The target is a DUF4864 domain-containing protein from Notoacmeibacter.

Target sequence: MKPYALGLFALSFVLSSTIGALSQDTAPWQGPIDDQLQSFQSDNGARAYSHAAPNIRRMFPTLERFMSMVEGGYPQVRKPKSWTMGPATPLSDDLIAQEVIIVGPTGKVWKALYTLQQQADGNWQISGVSLQGLKSFGV

Starting nanobody binder, numbered sequentially along its chain: QVQLQESGGGLVQAGGSLRLSCAVSGIISDIEFTYWYRQAPGKQRELVAIIAQSDWTDYADSAKGRFTISRDNTKNTVYLQMDNLKPEDTAVYYCNAFDLVRDYWGQGTQVTVSS

Structure prediction before any mutation:
Amino acid sequence: MKPYALGLFALSFVLSSTIGALSQDTAPWQGPIDDQLQSFQSDNGARAYSHAAPNIRRMFPTLERFMSMVEGGYPQVRKPKSWTMGPATPLSDDLIAQEVIIVGPTGKVWKALYTLQQQADGNWQISGVSLQGLKSFGV
Amino acid sequence: QVQLQESGGGLVQAGGSLRLSCAVSGIISDIEFTYWYRQAPGKQRELVAIIAQSDWTDYADSAKGRFTISRDNTKNTVYLQMDNLKPEDTAVYYCNAFDLVRDYWGQGTQVTVSS
């Protein structure tokens, strides 16, 4: 039996356990970004909000207020079609800037800069997002 | 670094209007949120209004319908238009900006609304 044919036959009847394995190969701050974007795709606002760092929770202290901000100001994050991790830059021992390329709901491509703050328990949370439309789209 | 300077405060009678300005200096294209906060004597600082870089805005319940936050990118200035002012709006008003890493604060401008 060839070792790399295993996934096709296993996928046909055991699907839910493979999602966790995919996150093990990424940097630890990338998991919260992936989960938040997937949570927005599946309309799980509470799970998306669970990744917000304390500064975001102070600015947007309820799920309703947080979702209003994302829907009104960041539709590309609210309804992402797909995304890809770019370079990451350490800003301090506990603060990372992570570039993410996001395809928004209209198909337009955006460069996002996520900042992530490591909490006292070691978990990473999203402390900010900034978006820039790609200047030379379709290069 | 980013520096913030508020202006436009003063004394006004109830029912009057003021426009506060927050001039942002330095390189500011990365400011993600700008806010107005206020603090009355003996009270905690409270949020008044938010504007995002995307132009999304929001307001505290006490300000909604009376106050308007706006931004002029050509002047690097954020405004708070305050209409139908009430004595309970008397406070020091602070501008605050967030650039994804740091919060920056102005020194505040006094607004006094006489009855």
């Amino acid at each position: 039996m060839k070792p790399y044919a295993l996934g096709l036959f296993a996928l046909s009847f055991v699907l839910s356990s493979t999602i966790g394995a995919l996150s093990q190969d990424t940097a630890p701050w990338q998991g919260p970004i992936d989960d938040q974007l997937q949570s927005f795709q599946s309309d799980n606002g509470a799970r998306a909000y669970s990744h917000a760092a304390p500064n975001i929770r102070r600015m947007f202290p309820t799920l309703e207020r947080f979702m209003s901000m994302v829907e009104g100001g960041y539709p590309q994050v609210r309804k992402p079609k797909s995304w890809t991790m770019g370079p990451a830059t350490p800003l301090s021992d506990d603060l990372i800037a992570q570039e993410v390329i996001i395809v928004g709901p209209t198909g337009k491509v955006w460069k996002a800069l996520y900042t992530l703050q490591q909490q006292a328990d070691g978990n990473w949370q999203i402390s900010g997002v900034s978006l820039q439309g790609l200047k030379s789209f379709g290069v | 670094q980013v520096q913030l300077q508020e202006s436009g405060g003063g004394l006004v009678q109830a029912g009057g209007s003021l426009r506060l300005s927050c001039a942002v200096s330095g390189i500011i294209s990365d400011i993600e949120f700008t806010y107005w906060y206020r603090q009355a004597p003996g009270k905690q600082r409270e949020l008044v209004a938010i504007i995002a870089q995307s132009d999304w805005t929001d307001y505290a319940d006490s300000a909604k319908g009376r106050f308007t936050i706006s931004r002029d990118n050509t002047k690097n200035t954020v405004y708070l238009q305050m209409d139908n002012l009430k004595p309970e709006d008397t406070a020091v008003y602070y501008c605050n900006a967030f650039d994804l890493v740091r919060d920056y604060w102005g020194q505040g401008t006094q607004v006094t609304v006489s009855s």

All structures and outcomes here are computed predictions rather than measurements, and real binding may differ.

## Mutant 1

The binder's Phe98, in CDR3, rests against target Met59. What happens on changing phenylalanine 98 to glycine?

Predicted affinity is far lower, and the binder cannot be placed reliably. Losing the side chain probably uncovers the hydrophobic methionine. The starting design remains the template, the best design so far.

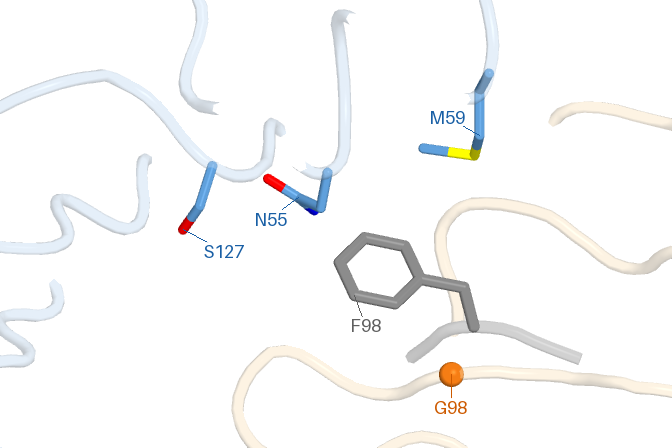
Phenylalanine 98 (gray) to glycine (orange), with target Asn55, Met59 and Ser127 in blue. Each close-up shows one of several predicted models, with close polar atoms joined by dashes; the text follows the consensus of the predictions, so the two can differ.

## Mutant 2

In CDR2, Ser54 only grazes target Gly73. Does lengthening it, serine 54 to glutamine, matter?

Predicted affinity is about the same, so the template stays. Glutamine hydrogen-bonds to the target's Gly73 backbone and lies against Gly73 and Tyr74. The cost of ordering a flexible side chain may cancel these gains.

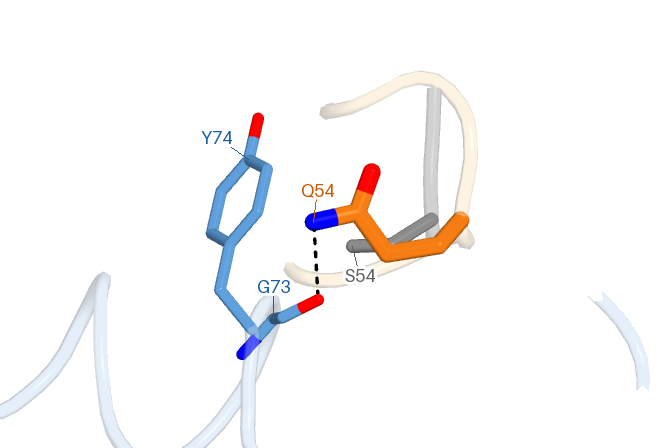
Serine 54 to glutamine, beside target Gly73 and Tyr74.

## Mutant 3

Leu100 of CDR3 lies on the target strand Gly128, Val129 and Ser130, and makes a backbone hydrogen bond to target Thr115. How does leucine 100 to tyrosine fare?

It is a much poorer predicted binder, with no dependable pose. The long, rigid side chain may not fit against the strand as leucine does.

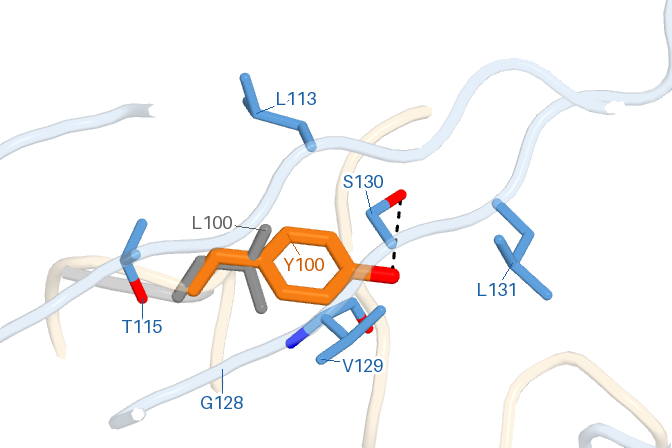
Leucine 100 to tyrosine, near target Thr115 and Gly128 through Leu131.

## Mutant 4

What does phenylalanine 98 to leucine do, keeping a hydrophobic binder residue opposite target Met59?

The substitution is predicted to impair binding severely, and the complex becomes uncertain. Hydrophobicity alone seems insufficient without the broad, flat ring.

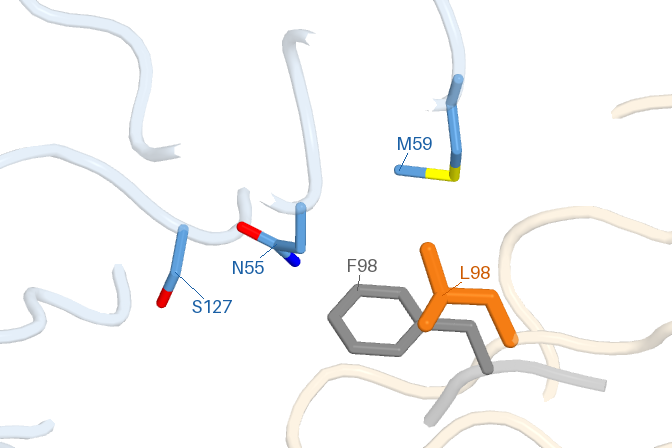
Phenylalanine 98 to leucine, with target Asn55, Met59 and Ser127.

## Mutant 5

Trp56 in CDR2 covers target Phe60 and the helix residues Ser68, Met69, Gly72 and Gly73. What follows from tryptophan 56 to phenylalanine?

Predicted affinity is much higher, and this mutant becomes the template. Phe56 still meets target Ser68, Met69 and Gly72, while binder Leu47 and Ile50 newly reach target Met59. The smaller ring may let the neighboring surfaces settle closer.

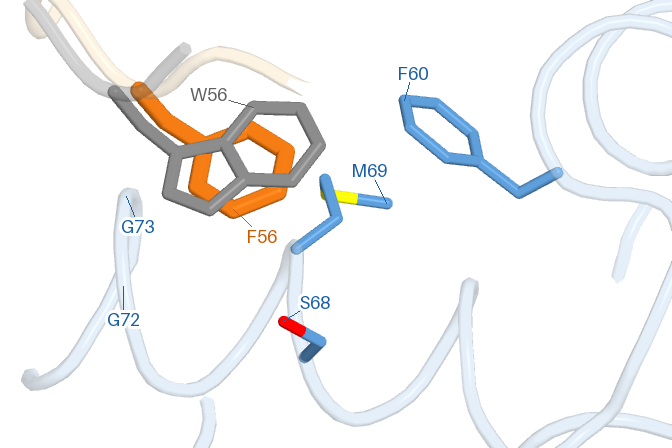
Tryptophan 56 to phenylalanine, among target Phe60, Ser68, Met69, Gly72 and Gly73.

## Mutant 6

Binder Leu100 still lies along target Gly128 through Ser130. What about a small polar residue, leucine 100 to serine?

This is expected to be a far weaker binder, and its placement is unreliable. Serine probably offers too little nonpolar surface to cover the strand.

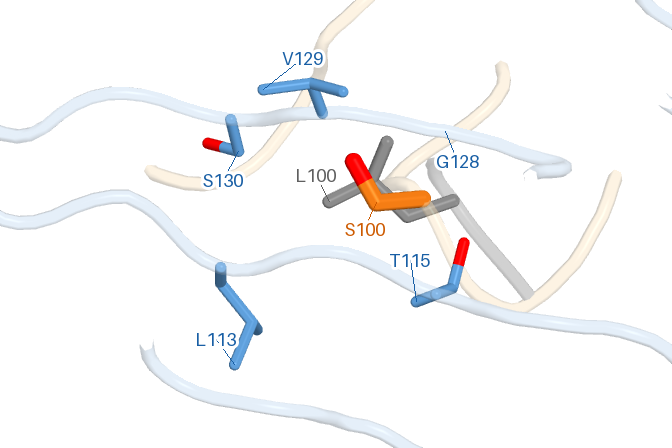
Leucine 100 to serine, near target Thr115 and Gly128 through Ser130.

## Mutant 7

The template's Phe56 touches target Ser68, Met69 and Gly72. How does an added hydroxyl, phenylalanine 56 to tyrosine, affect it?

The mutant is far inferior by the score and yields no trustworthy complex. The hydroxyl may be forced away from water without finding a hydrogen-bond partner.

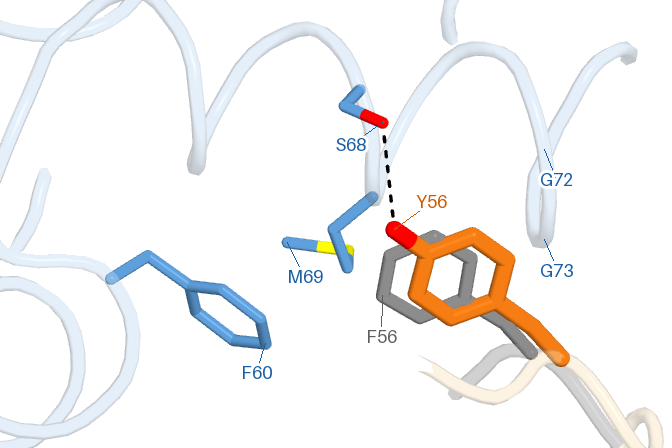
Phenylalanine 56 to tyrosine, with target Ser68, Met69 and Gly72.

## Mutant 8

And if the binder meets that same target helix without a ring, through phenylalanine 56 to leucine?

Predicted affinity is much lower, with no clear binding arrangement. Glycines leave a shallow patch on the helix, which a flat ring plausibly covers better than a branched chain.

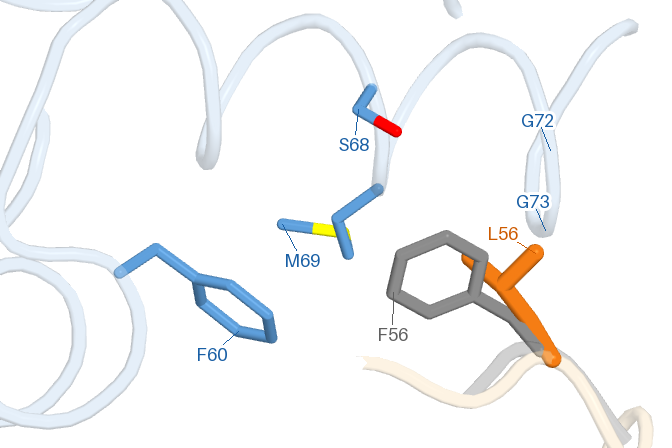
Phenylalanine 56 to leucine, overlaid on the template's pose, with target Ser68, Met69 and Gly72.

## Mutant 9

Binder Leu100 retains its contacts with target Thr115 and Gly128 through Ser130. How does leucine 100 to tyrosine behave now that the template carries Phe56?

Again it is a far poorer predicted binder that cannot be positioned with confidence. The mismatch appears to be local, unrelieved by the CDR2 substitution.

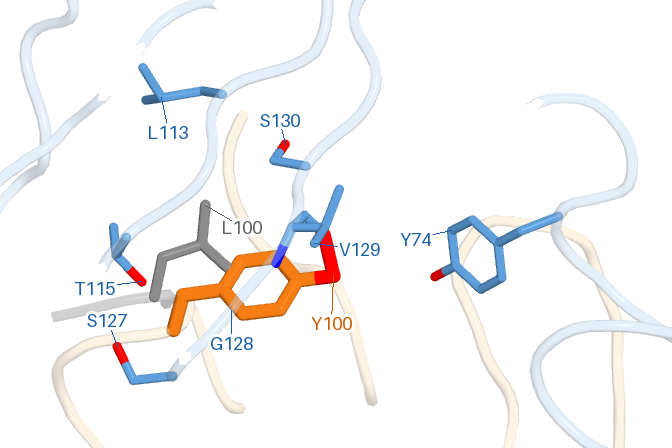
Leucine 100 to tyrosine, with target Tyr74, Thr115 and Ser127 through Ser130.

## Mutant 10

Phe33 in CDR1 nestles among target Met59, Phe60 and Tyr74. What comes of phenylalanine 33 to tyrosine?

It is predicted to impair binding greatly, leaving the pose unresolved. A hydroxyl at the ring's tip is probably unwelcome in this largely hydrophobic cluster.

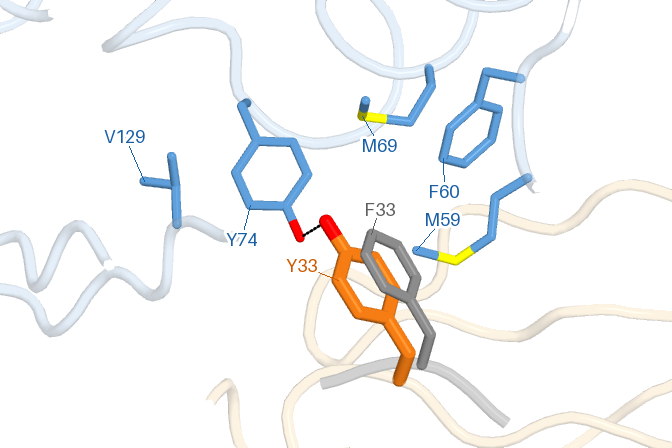
Phenylalanine 33 to tyrosine, among target Met59, Phe60 and Tyr74.

## Mutant 11

Glu32 in CDR1 hydrogen-bonds to target Tyr74 and Ser130. What is the effect of removing its charge, glutamate 32 to glutamine?

A much weaker binder is expected, and no reliable complex emerges. Since the two residues have similar shapes, the carboxylate's strength as a hydrogen-bond acceptor may be what counts.

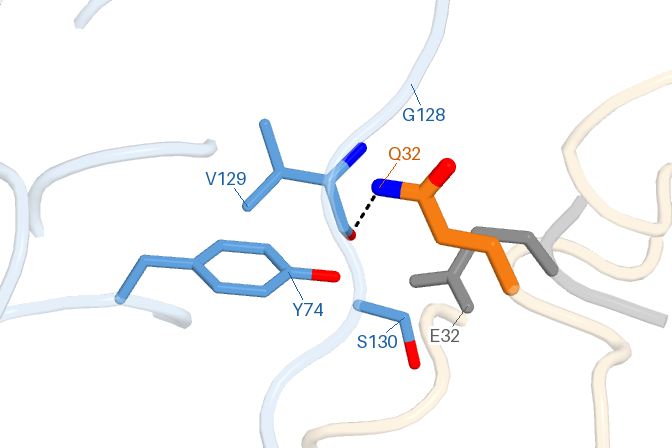
Glutamate 32 to glutamine, beside target Tyr74 and Gly128 through Ser130.

## Mutant 12

Suppose the binder's ring against target Met59 gives way to a charge, phenylalanine 98 to aspartate. What then?

Predicted affinity is far lower, and the binder's position is uncertain. A short carboxylate is costly to strip of water and probably a poor partner for methionine.

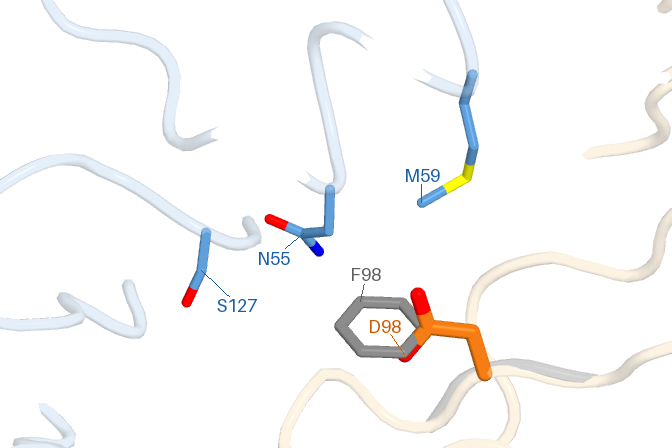
Phenylalanine 98 to aspartate, overlaid on the template's pose, with target Asn55, Met59 and Ser127.

## Mutant 13

Binder Phe33 contacts target Met59, Phe60 and Tyr74. How does a flexible hydrophobic substitution, phenylalanine 33 to methionine, compare?

It is far inferior by the score. Met33 keeps target Phe60 and Tyr74 but exchanges Met59 for Met69, while binder Phe56 gains target Gly73. Losing the aromatic ring and its Met59 contact may outweigh those additions.

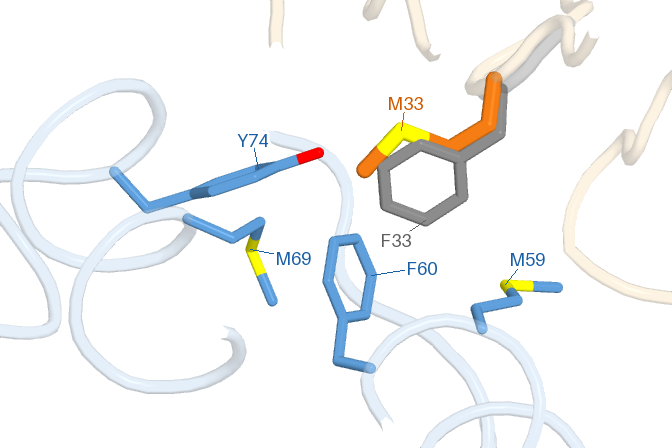
Phenylalanine 33 to methionine, among target Met59, Phe60, Met69 and Tyr74.

## Mutant 14

What if the binder presents a different ring to target Met59, with phenylalanine 98 to histidine?

The result is a much poorer predicted binder with no settled pose. Histidine is smaller and more polar, which, alongside the earlier mutants, suggests that this position needs both a ring and a nonpolar surface.

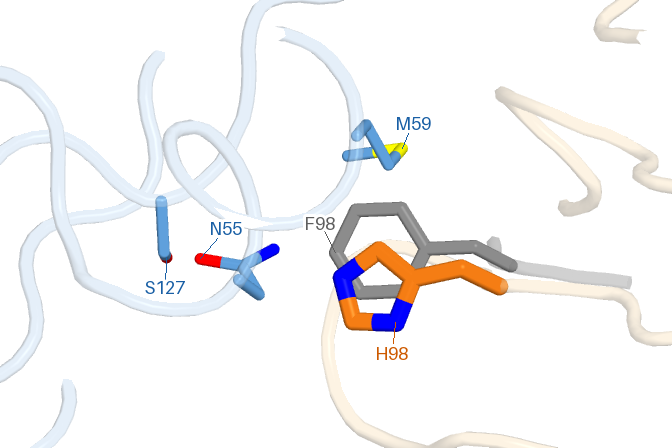
Phenylalanine 98 to histidine, with target Asn55, Met59 and Ser127.

## Mutant 15

The template's Ser54 now rests on target Gly73. Where does serine 54 to asparagine lead?

Predicted affinity is lower. Asparagine keeps the contact and adds a hydrogen bond to the Gly73 backbone, so the contacts do not explain the decline.

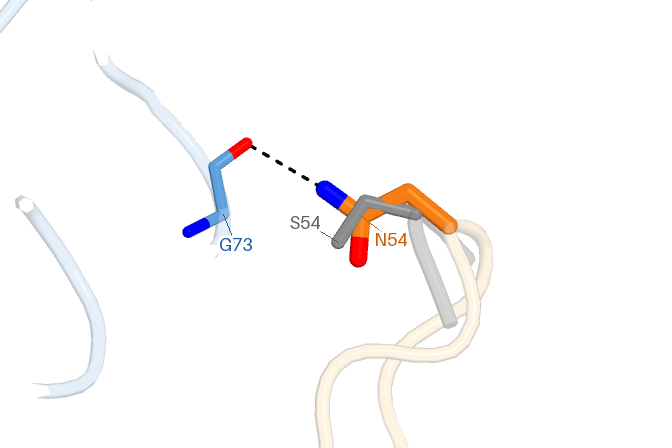
Serine 54 to asparagine, beside target Gly73.

## Mutant 16

Binder Leu100 spans target Gly128 through Ser130 and bonds to Thr115. What does shortening it, leucine 100 to valine, bring?

The mutant is expected to be a far weaker binder. Valine preserves those interactions and even packs against Thr115, so lost contacts are not the explanation. Leucine's particular reach and shape may matter.

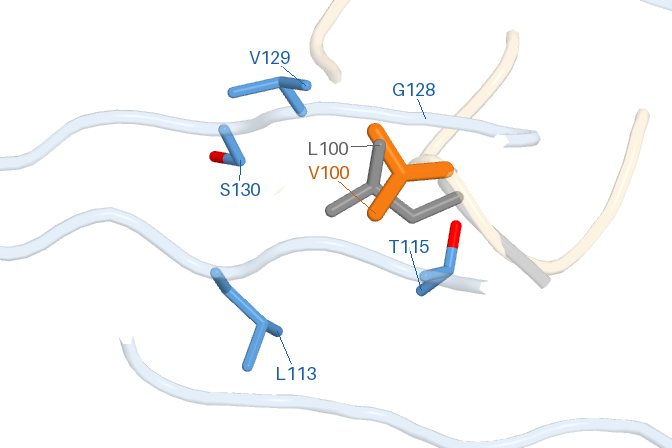
Leucine 100 to valine, near target Thr115 and Gly128 through Ser130.

## Mutant 17

Back at binder Ser54, against target Gly73, what does an extra methyl group do in serine 54 to threonine?

It is predicted to improve binding, and the mutant becomes the template. Thr54 hydrogen-bonds to the target's Gly73 backbone and touches Gly73 and Tyr74. Elsewhere, binder Val24, Ile28 and Ile31 gain target Phe137, while binder Glu32 loses target Ser130. Glutamine makes similar local contacts without benefit, so threonine's rigidity or the more distant rearrangement may be responsible.

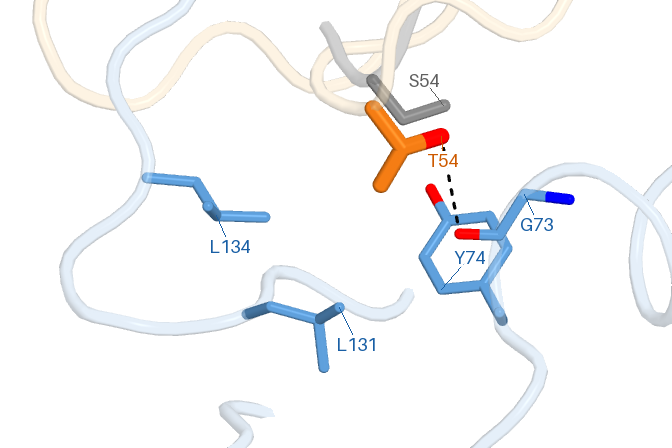
Serine 54 to threonine, with target Gly73, Tyr74, Leu131 and Leu134.

## Mutant 18

The template's Phe33 now lies against target Met59 and Phe60. How does a larger ring, phenylalanine 33 to tryptophan, turn out?

It is a poorer predicted binder and is not kept. Trp33 touches target Ile56, Met59 and Tyr74 and hydrogen-bonds to Tyr74, but leaves Phe60. Binder Glu32 regains target Ser130, while binder Val24, Ile28 and Ile31 lose target Phe137. The hydrophobic packing given up may be worth more than the hydrogen bonds gained.

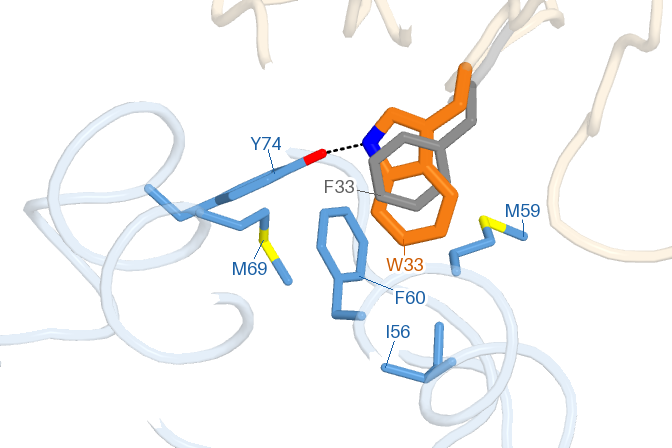
Phenylalanine 33 to tryptophan, among target Ile56, Met59, Phe60 and Tyr74.

## The design and its interface

The best design combines tryptophan 56 to phenylalanine with serine 54 to threonine. Its predicted affinity is far higher than that of the starting design, and its interface is modelled with confidence.

Final sequence: QVQLQESGGGLVQAGGSLRLSCAVSGIISDIEFTYWYRQAPGKQRELVAIIAQTDFTDYADSAKGRFTISRDNTKNTVYLQMDNLKPEDTAVYYCNAFDLVRDYWGQGTQVTVSS

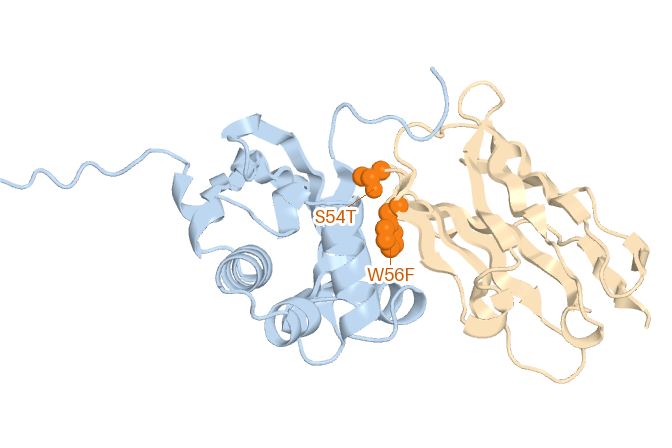
The final complex, with the target pale blue, the binder pale orange, and binder Thr54 and Phe56 as orange spheres.

The predictions favor phenylalanine at three binder positions: 33 against target Met59 and Phe60, 98 against target Met59 and Ser127, and 56 on the target helix around Met69 and Gly72. They also favor the binder's Leu100 along the target strand Gly128 through Ser130, its charged Glu32 by target Tyr74, and its compact Thr54 at the target's Gly73 backbone. The modelled interface includes packing around target Phe137 and salt bridges from binder Asp58 and Asp61 to target Arg65, though no substitution tests these directly.

The predictions disfavor hydroxylated, enlarged or nonaromatic side chains at binder positions 33 and 56, smaller or polar ones at 98, and tyrosine, serine or valine at 100. Glutamine at 32 and asparagine at 54 are also predicted to impair binding. Against this target, closely fitting hydrophobic shapes appear to count for more than an added hydrogen bond.